Biochemist: How does an antibody grip a surface where acidic and basic side chains are interspersed with small hydrophobic patches and exposed backbone? That is the problem posed by this Pseudomonas plasmid pRiA4b Orf3-like domain-containing protein.

The target is: MATQPLLYTLHIQLEPLHFNPPIWRRLRVTGDCTLRKLHHFIQAAFGWHSSHLHEFSDGVSRFMPLDAEFMDMYDDALDDRKTKLRRVLKEAGRLRYLYDFGDSWQHVIAVEAVEP

The starting Fv is: VH: EVQLQESGPSLVKPSQTLSLTCSVTGDRIKLKHWSWIRKFPGNKLEYMGYITDDDDTLYHPSLKSRISITRDTSKNQHYLQLSSVTTEDTATYYCANITLEYWGEGTLVTVSA VL: DIVLTQSPATLSVTPGDSVSLSCRASQSVYIYLHWYQQKSHESPRLLIKYTNSLESGIPSRFSGSGSGTDFTLSINSVETEDFGMYFCQQDKRKLKTFGGGTKLEIK

Structural biologist: The structures and binding changes all come from prediction, not measurement. Numbering is sequential along each chain; antibody residues carry VH or VL, and the rest are the target's.

Biochemist: What does the first trial, VH p.Thr99Tyr + VL p.Tyr50Asn, do?

Structural biologist: It comes out about level in the prediction. VH Thr99 only grazes Gly59, whereas tyrosine hydrogen-bonds to the backbone from Ser57 to Gly59 and rests against Arg96. VL Asn50 gives up the old ring's packing on Gln106, so the effects may cancel.

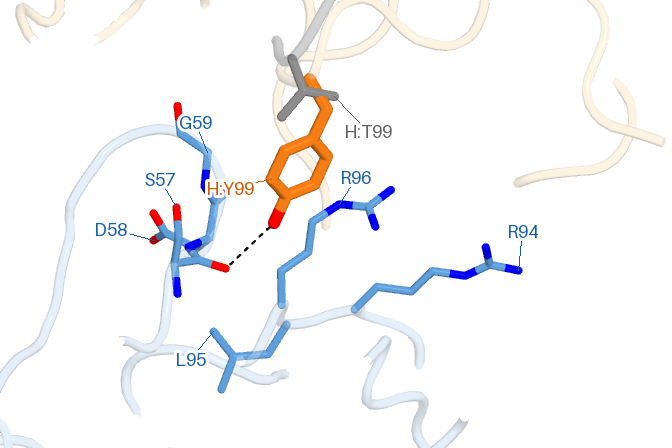
VH p.Thr99Tyr near Ser57, Asp58, Gly59 and Arg96, with the old side chain gray, the new orange and target residues blue. Each close-up shows one of several predicted models, with close polar atoms joined by dashes; the description keeps to bonds found in a majority of the models.

Biochemist: And VH p.Leu31Arg + VL p.Tyr32Phe?

Structural biologist: That is predicted to bind far more weakly. VH Leu31 lies against Lys90 and Ala92, and VL Tyr32 hydrogen-bonds to Glu55. Arginine might repel Lys90, and phenylalanine lacks the bonding hydroxyl, but the variant cannot be placed reliably.

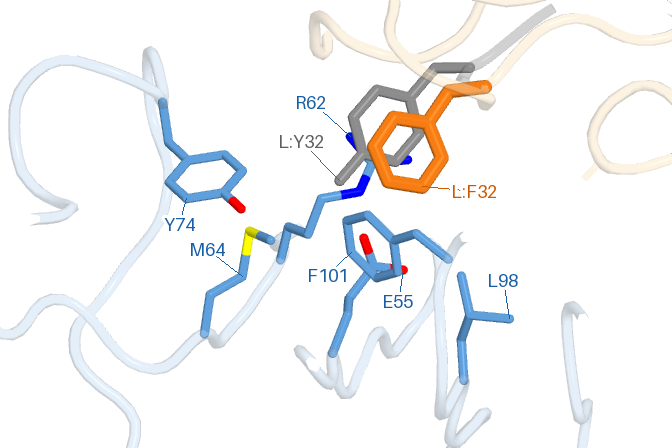
VL p.Tyr32Phe near Glu55, Arg62 and Tyr74.

Biochemist: What about VH p.Lys32Asp + VH p.His33Phe?

Structural biologist: Predicted binding is essentially unchanged. Aspartate removes a positive charge beside Arg94, but scarcely reaches that arginine and loses lysine's contact with Gly93. Phenylalanine covers Val60 as histidine does, and adds Asp58.

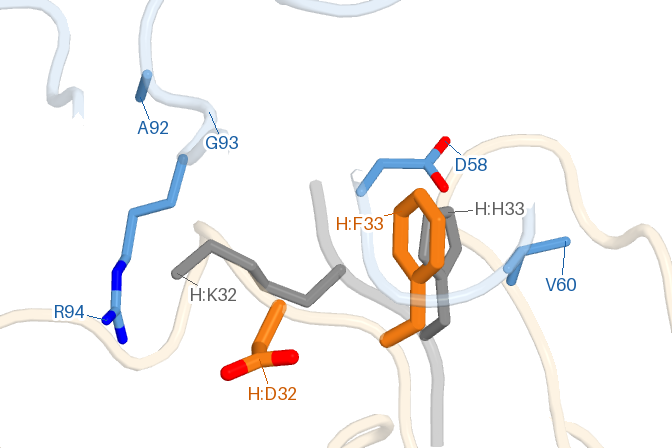
VH p.Lys32Asp + VH p.His33Phe near Asp58, Val60 and Arg94.

Biochemist: How does VH p.Ile98Tyr + VL p.Tyr32Lys fare?

Structural biologist: It falls far behind in the prediction, with no trustworthy bound structure. Tyrosine may be too bulky where VH Ile98 meets Gly59, and lysine replaces a ring lying against Arg62 with a potentially repulsive charge.

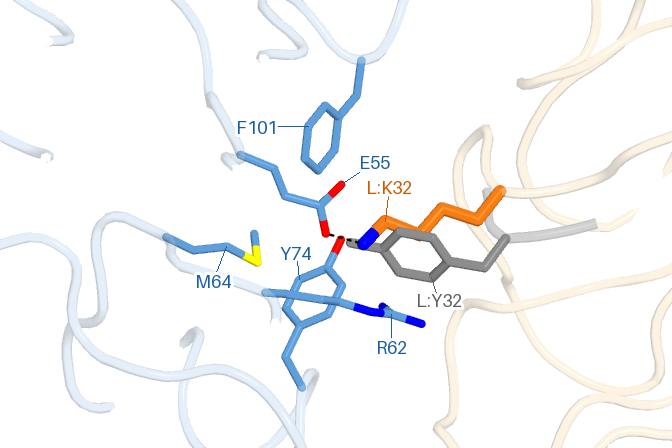
VL p.Tyr32Lys near Glu55, Arg62 and Tyr74.

Biochemist: And VH p.Lys32Arg + VH p.Thr99Glu?

Structural biologist: This pair is predicted to bind more tightly and becomes the parent sequence. VH Arg32 still has a like charge beside Arg94, but now leans on it and hydrogen-bonds to Ala92's backbone. VH Glu99 turns a nearly idle position into a salt bridge with Arg96. Either edit could supply the gain.

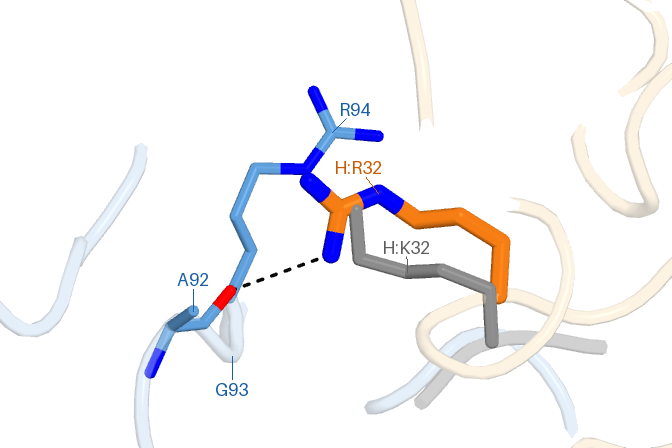
VH p.Lys32Arg near Ala92, Gly93 and Arg94.

Biochemist: What comes of VH p.Arg32Tyr + VL p.Arg93Phe?

Structural biologist: The prediction puts it behind the parent sequence. Tyrosine keeps the Ala92 bond, and VL position 93 only brushes the target before and after. The contacts explain little, though removing a positive charge near Asp75 and Asp76 may matter.

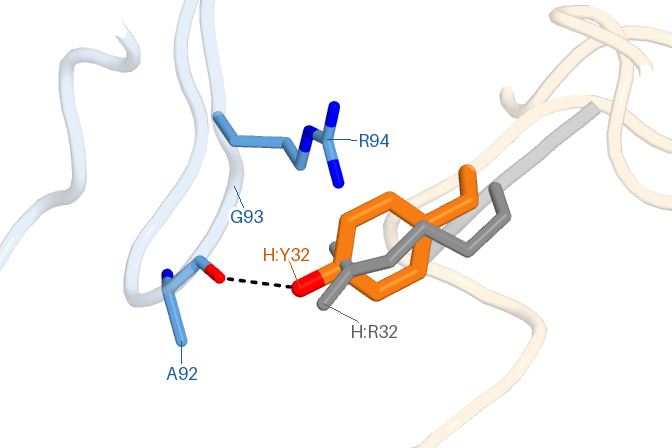
VH p.Arg32Tyr near Ala92, Gly93 and Arg94.

Biochemist: And VL p.Tyr32Phe + VL p.Tyr50Met?

Structural biologist: It is predicted to bind much more weakly. Phenylalanine still sits against Glu55 and Arg62, but loses the Glu55 hydrogen bond and Tyr74 contact. Methionine fails to reproduce VL Tyr50's fit against Leu98 and Gln106. Both trials containing VL Phe32 drop sharply, suggesting that the hydroxyl matters.

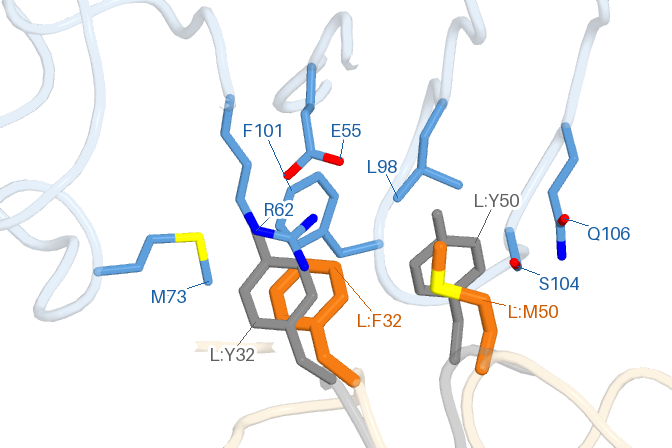
VL p.Tyr32Phe + VL p.Tyr50Met near Glu55, Arg62, Leu98 and Gln106.

Biochemist: What about VH p.Arg32Asp + VH p.His33Ser?

Structural biologist: That comes out behind in the prediction. Aspartate loses the Ala92 backbone bond, while serine abandons histidine's contacts with Val60 and the Asp58 backbone. Reach may count for more here than complementing Arg94's charge.

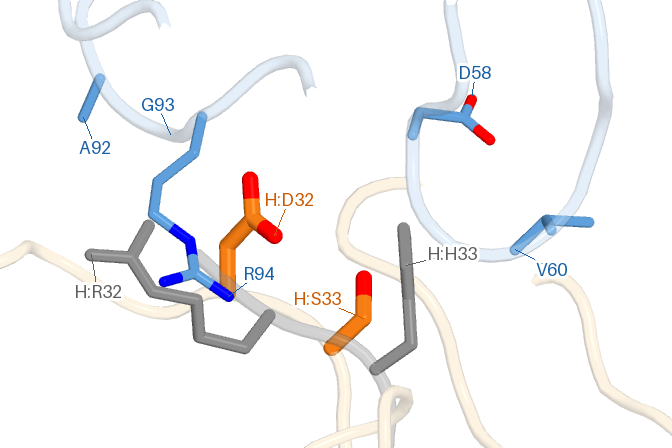
VH p.Arg32Asp + VH p.His33Ser near Asp58, Val60, Ala92 and Arg94.

Biochemist: And VL p.Tyr32Leu + VL p.Tyr50Phe?

Structural biologist: This variant is predicted to bind far more weakly, and its placement is uncertain. Both hydroxyls disappear. Leucine cannot hydrogen-bond to Glu55, a plausible cause, although the change beside Leu98 and Gln106 may contribute.

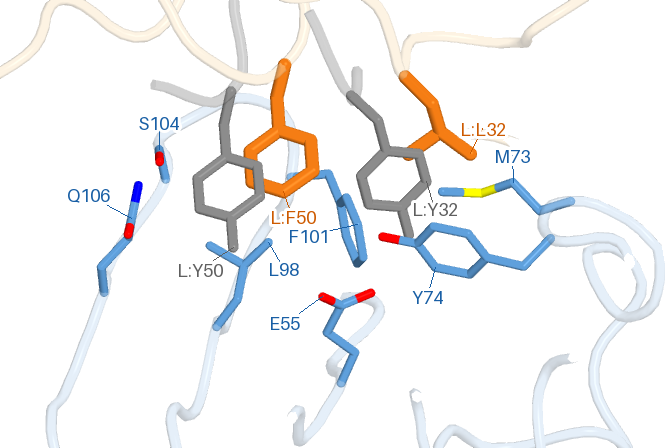
VL p.Tyr32Leu + VL p.Tyr50Phe near Glu55, Tyr74, Leu98 and Gln106.

Biochemist: How does VH p.Ile98Gln + VL p.Lys92His compare?

Structural biologist: In the prediction, it lands behind. Glutamine gains a bond to Gly59's backbone but loses isoleucine's hydrophobic contact with Val60, perhaps a poor exchange. VL position 92 keeps its bond to Arg62, which uses the antibody's backbone.

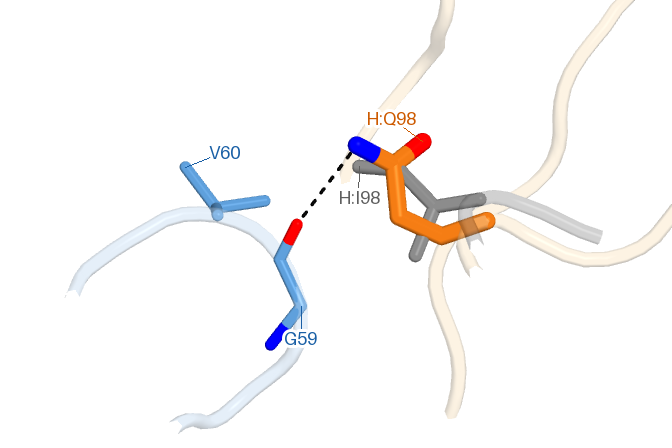
VH p.Ile98Gln near Gly59 and Val60.

Biochemist: What about VH p.Asp53Arg + VL p.Tyr30Val?

Structural biologist: It comes out ahead in the prediction, and both edits join the parent sequence. Arginine sacrifices aspartate's salt bridge with Lys90, yet lies along that lysine and bonds to Val88's backbone, possibly offsetting the repulsion. Valine loses tyrosine's bond to Met73's backbone but still nestles against Met73 and Tyr74. Neither edit can be credited alone.

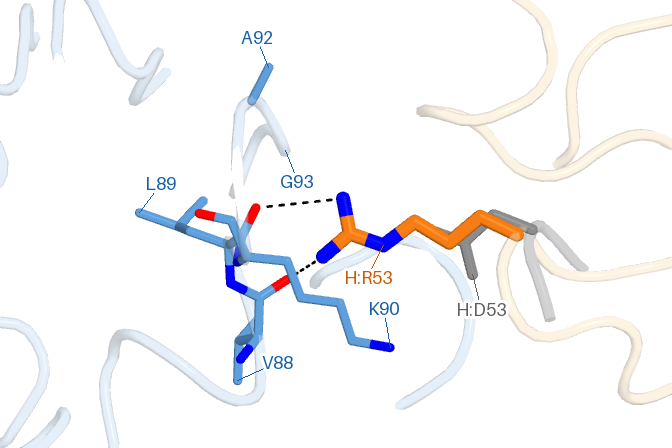
VH p.Asp53Arg near Val88 and Lys90.

Biochemist: And VH p.Arg53Ser + VL p.Val30Tyr?

Structural biologist: That is predicted to bind more weakly. Serine loses the Val88 and Lys90 contacts, presumably being too short. The restored tyrosine touches Met73 and Tyr74 as valine does, without recovering its hydrogen bond.

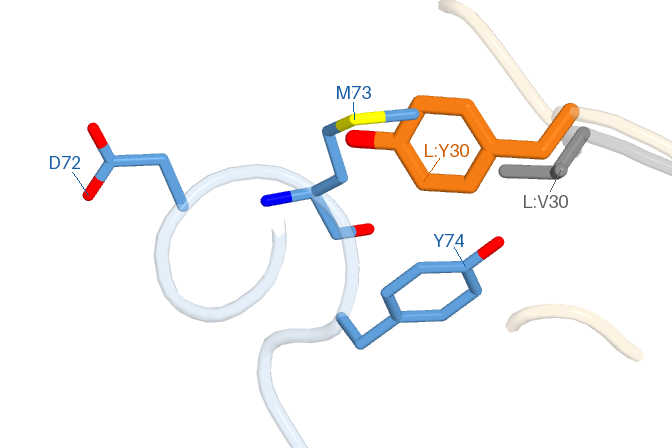
VL p.Val30Tyr near Met73 and Tyr74.

Biochemist: What happens with VL p.Val30Gly + VL p.Arg93Lys?

Structural biologist: The prediction places it behind. Lysine preserves the salt bridge that arginine makes with Asp75 in this parent sequence, while glycine has no side chain to offer Met73 and Tyr74. Lost packing seems the likelier cause.

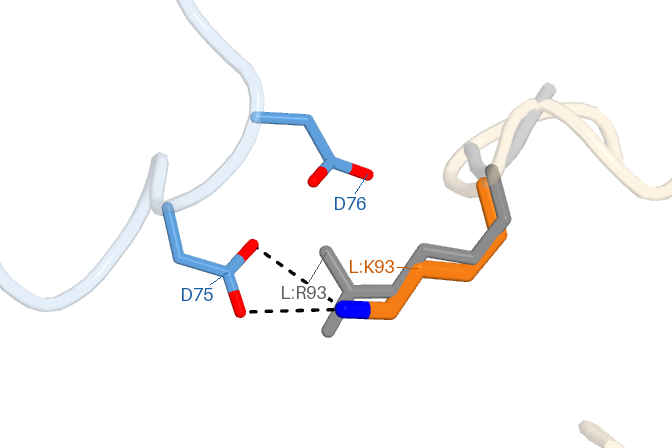
VL p.Arg93Lys near Asp75 and Asp76.

Biochemist: And VH p.Ile98His + VL p.Ile31Val?

Structural biologist: It comes out far behind in the prediction. Histidine stays against Gly59, adding a bond to its backbone and contact with Val60, and valine retains isoleucine's contact with Phe101. VH Thr52 loses Val60, but the contacts hardly explain so large a drop.

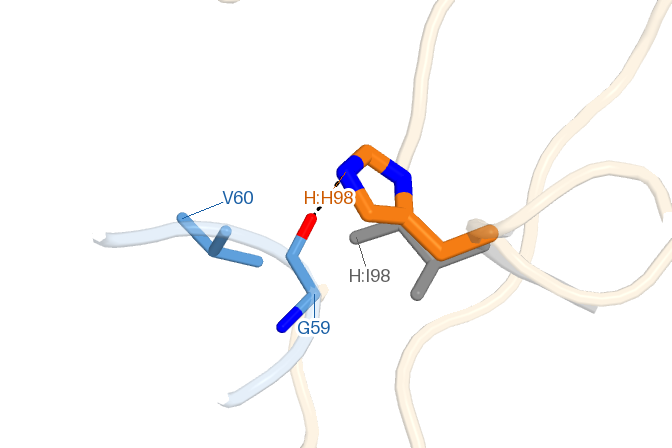
VH p.Ile98His near Gly59 and Val60.

Biochemist: How about VH p.Glu101Leu + VL p.Tyr32His?

Structural biologist: Predicted binding is about the same, so the parent sequence stays. Leucine forfeits glutamate's salt bridge to Arg96. Histidine preserves the Glu55 hydrogen bond and adds bonds to Arg62 and Tyr74. Either the bridge is dispensable or other contacts compensate.

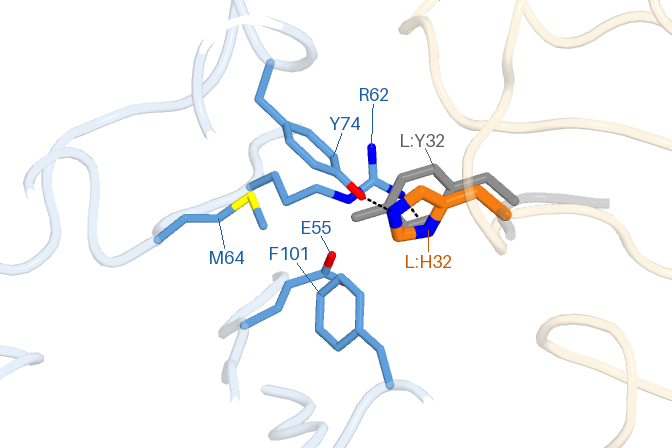
VL p.Tyr32His near Glu55, Arg62 and Tyr74.

Biochemist: And VL p.Tyr32Trp + VL p.Asp91Asn?

Structural biologist: Together they are predicted to bind more weakly. Tryptophan keeps the Glu55 bond and extends to Met64 and Phe101. Asparagine keeps its backbone bond to Arg62 but loses aspartate's salt bridge. The missing charge or the larger ring could be responsible.

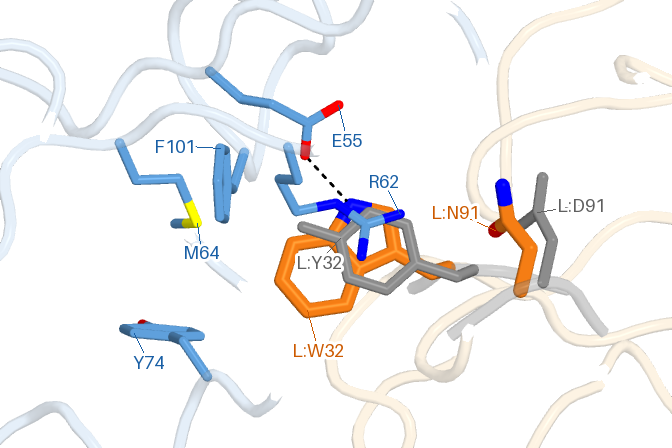
VL p.Tyr32Trp + VL p.Asp91Asn near Glu55, Arg62, Met64 and Phe101.

Biochemist: Which design is best overall?

Structural biologist: The predictions favor VH p.Lys32Arg + VH p.Asp53Arg + VH p.Thr99Glu + VL p.Tyr30Val, which comes out ahead of the start.

Its sequence is: VH: EVQLQESGPSLVKPSQTLSLTCSVTGDRIKLRHWSWIRKFPGNKLEYMGYITRDDDTLYHPSLKSRISITRDTSKNQHYLQLSSVTTEDTATYYCANIELEYWGEGTLVTVSA VL: DIVLTQSPATLSVTPGDSVSLSCRASQSVVIYLHWYQQKSHESPRLLIKYTNSLESGIPSRFSGSGSGTDFTLSINSVETEDFGMYFCQQDKRKLKTFGGGTKLEIK

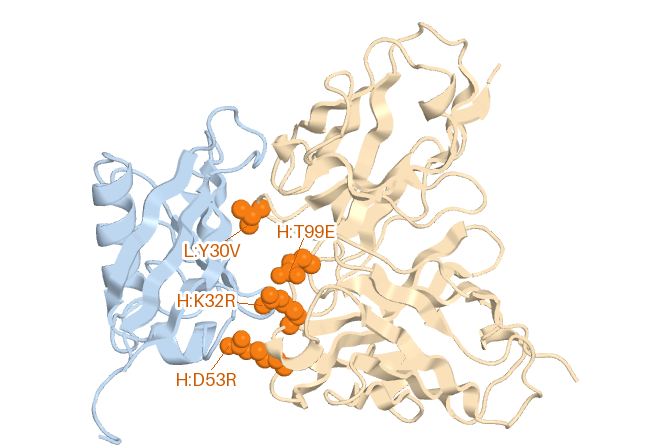
The whole complex, with the target pale blue, the antibody pale orange and side chains differing from the start as orange spheres.

Biochemist: So what does this target want from a binder?

Structural biologist: Paired edits make single-position preferences tentative, but the predictions favor a ring at VL 32 that hydrogen-bonds to Glu55, with VL Asp91 pairing with Arg62. Around these, they favor hydrophobic packing from VL 30 onto Met73 and Tyr74, and a positive VL 93 near Asp75.

They also favor long arginines at VH 32 and VH 53 that reach the target's backbone, a ring at VH 33 over Val60, isoleucine at VH 98 against Gly59, and glutamate at VH 99 near Gly59 and Arg96. They argue against losing the Glu55 bond, putting polar or aromatic residues at VH 98, or shortening side chains until their contacts vanish.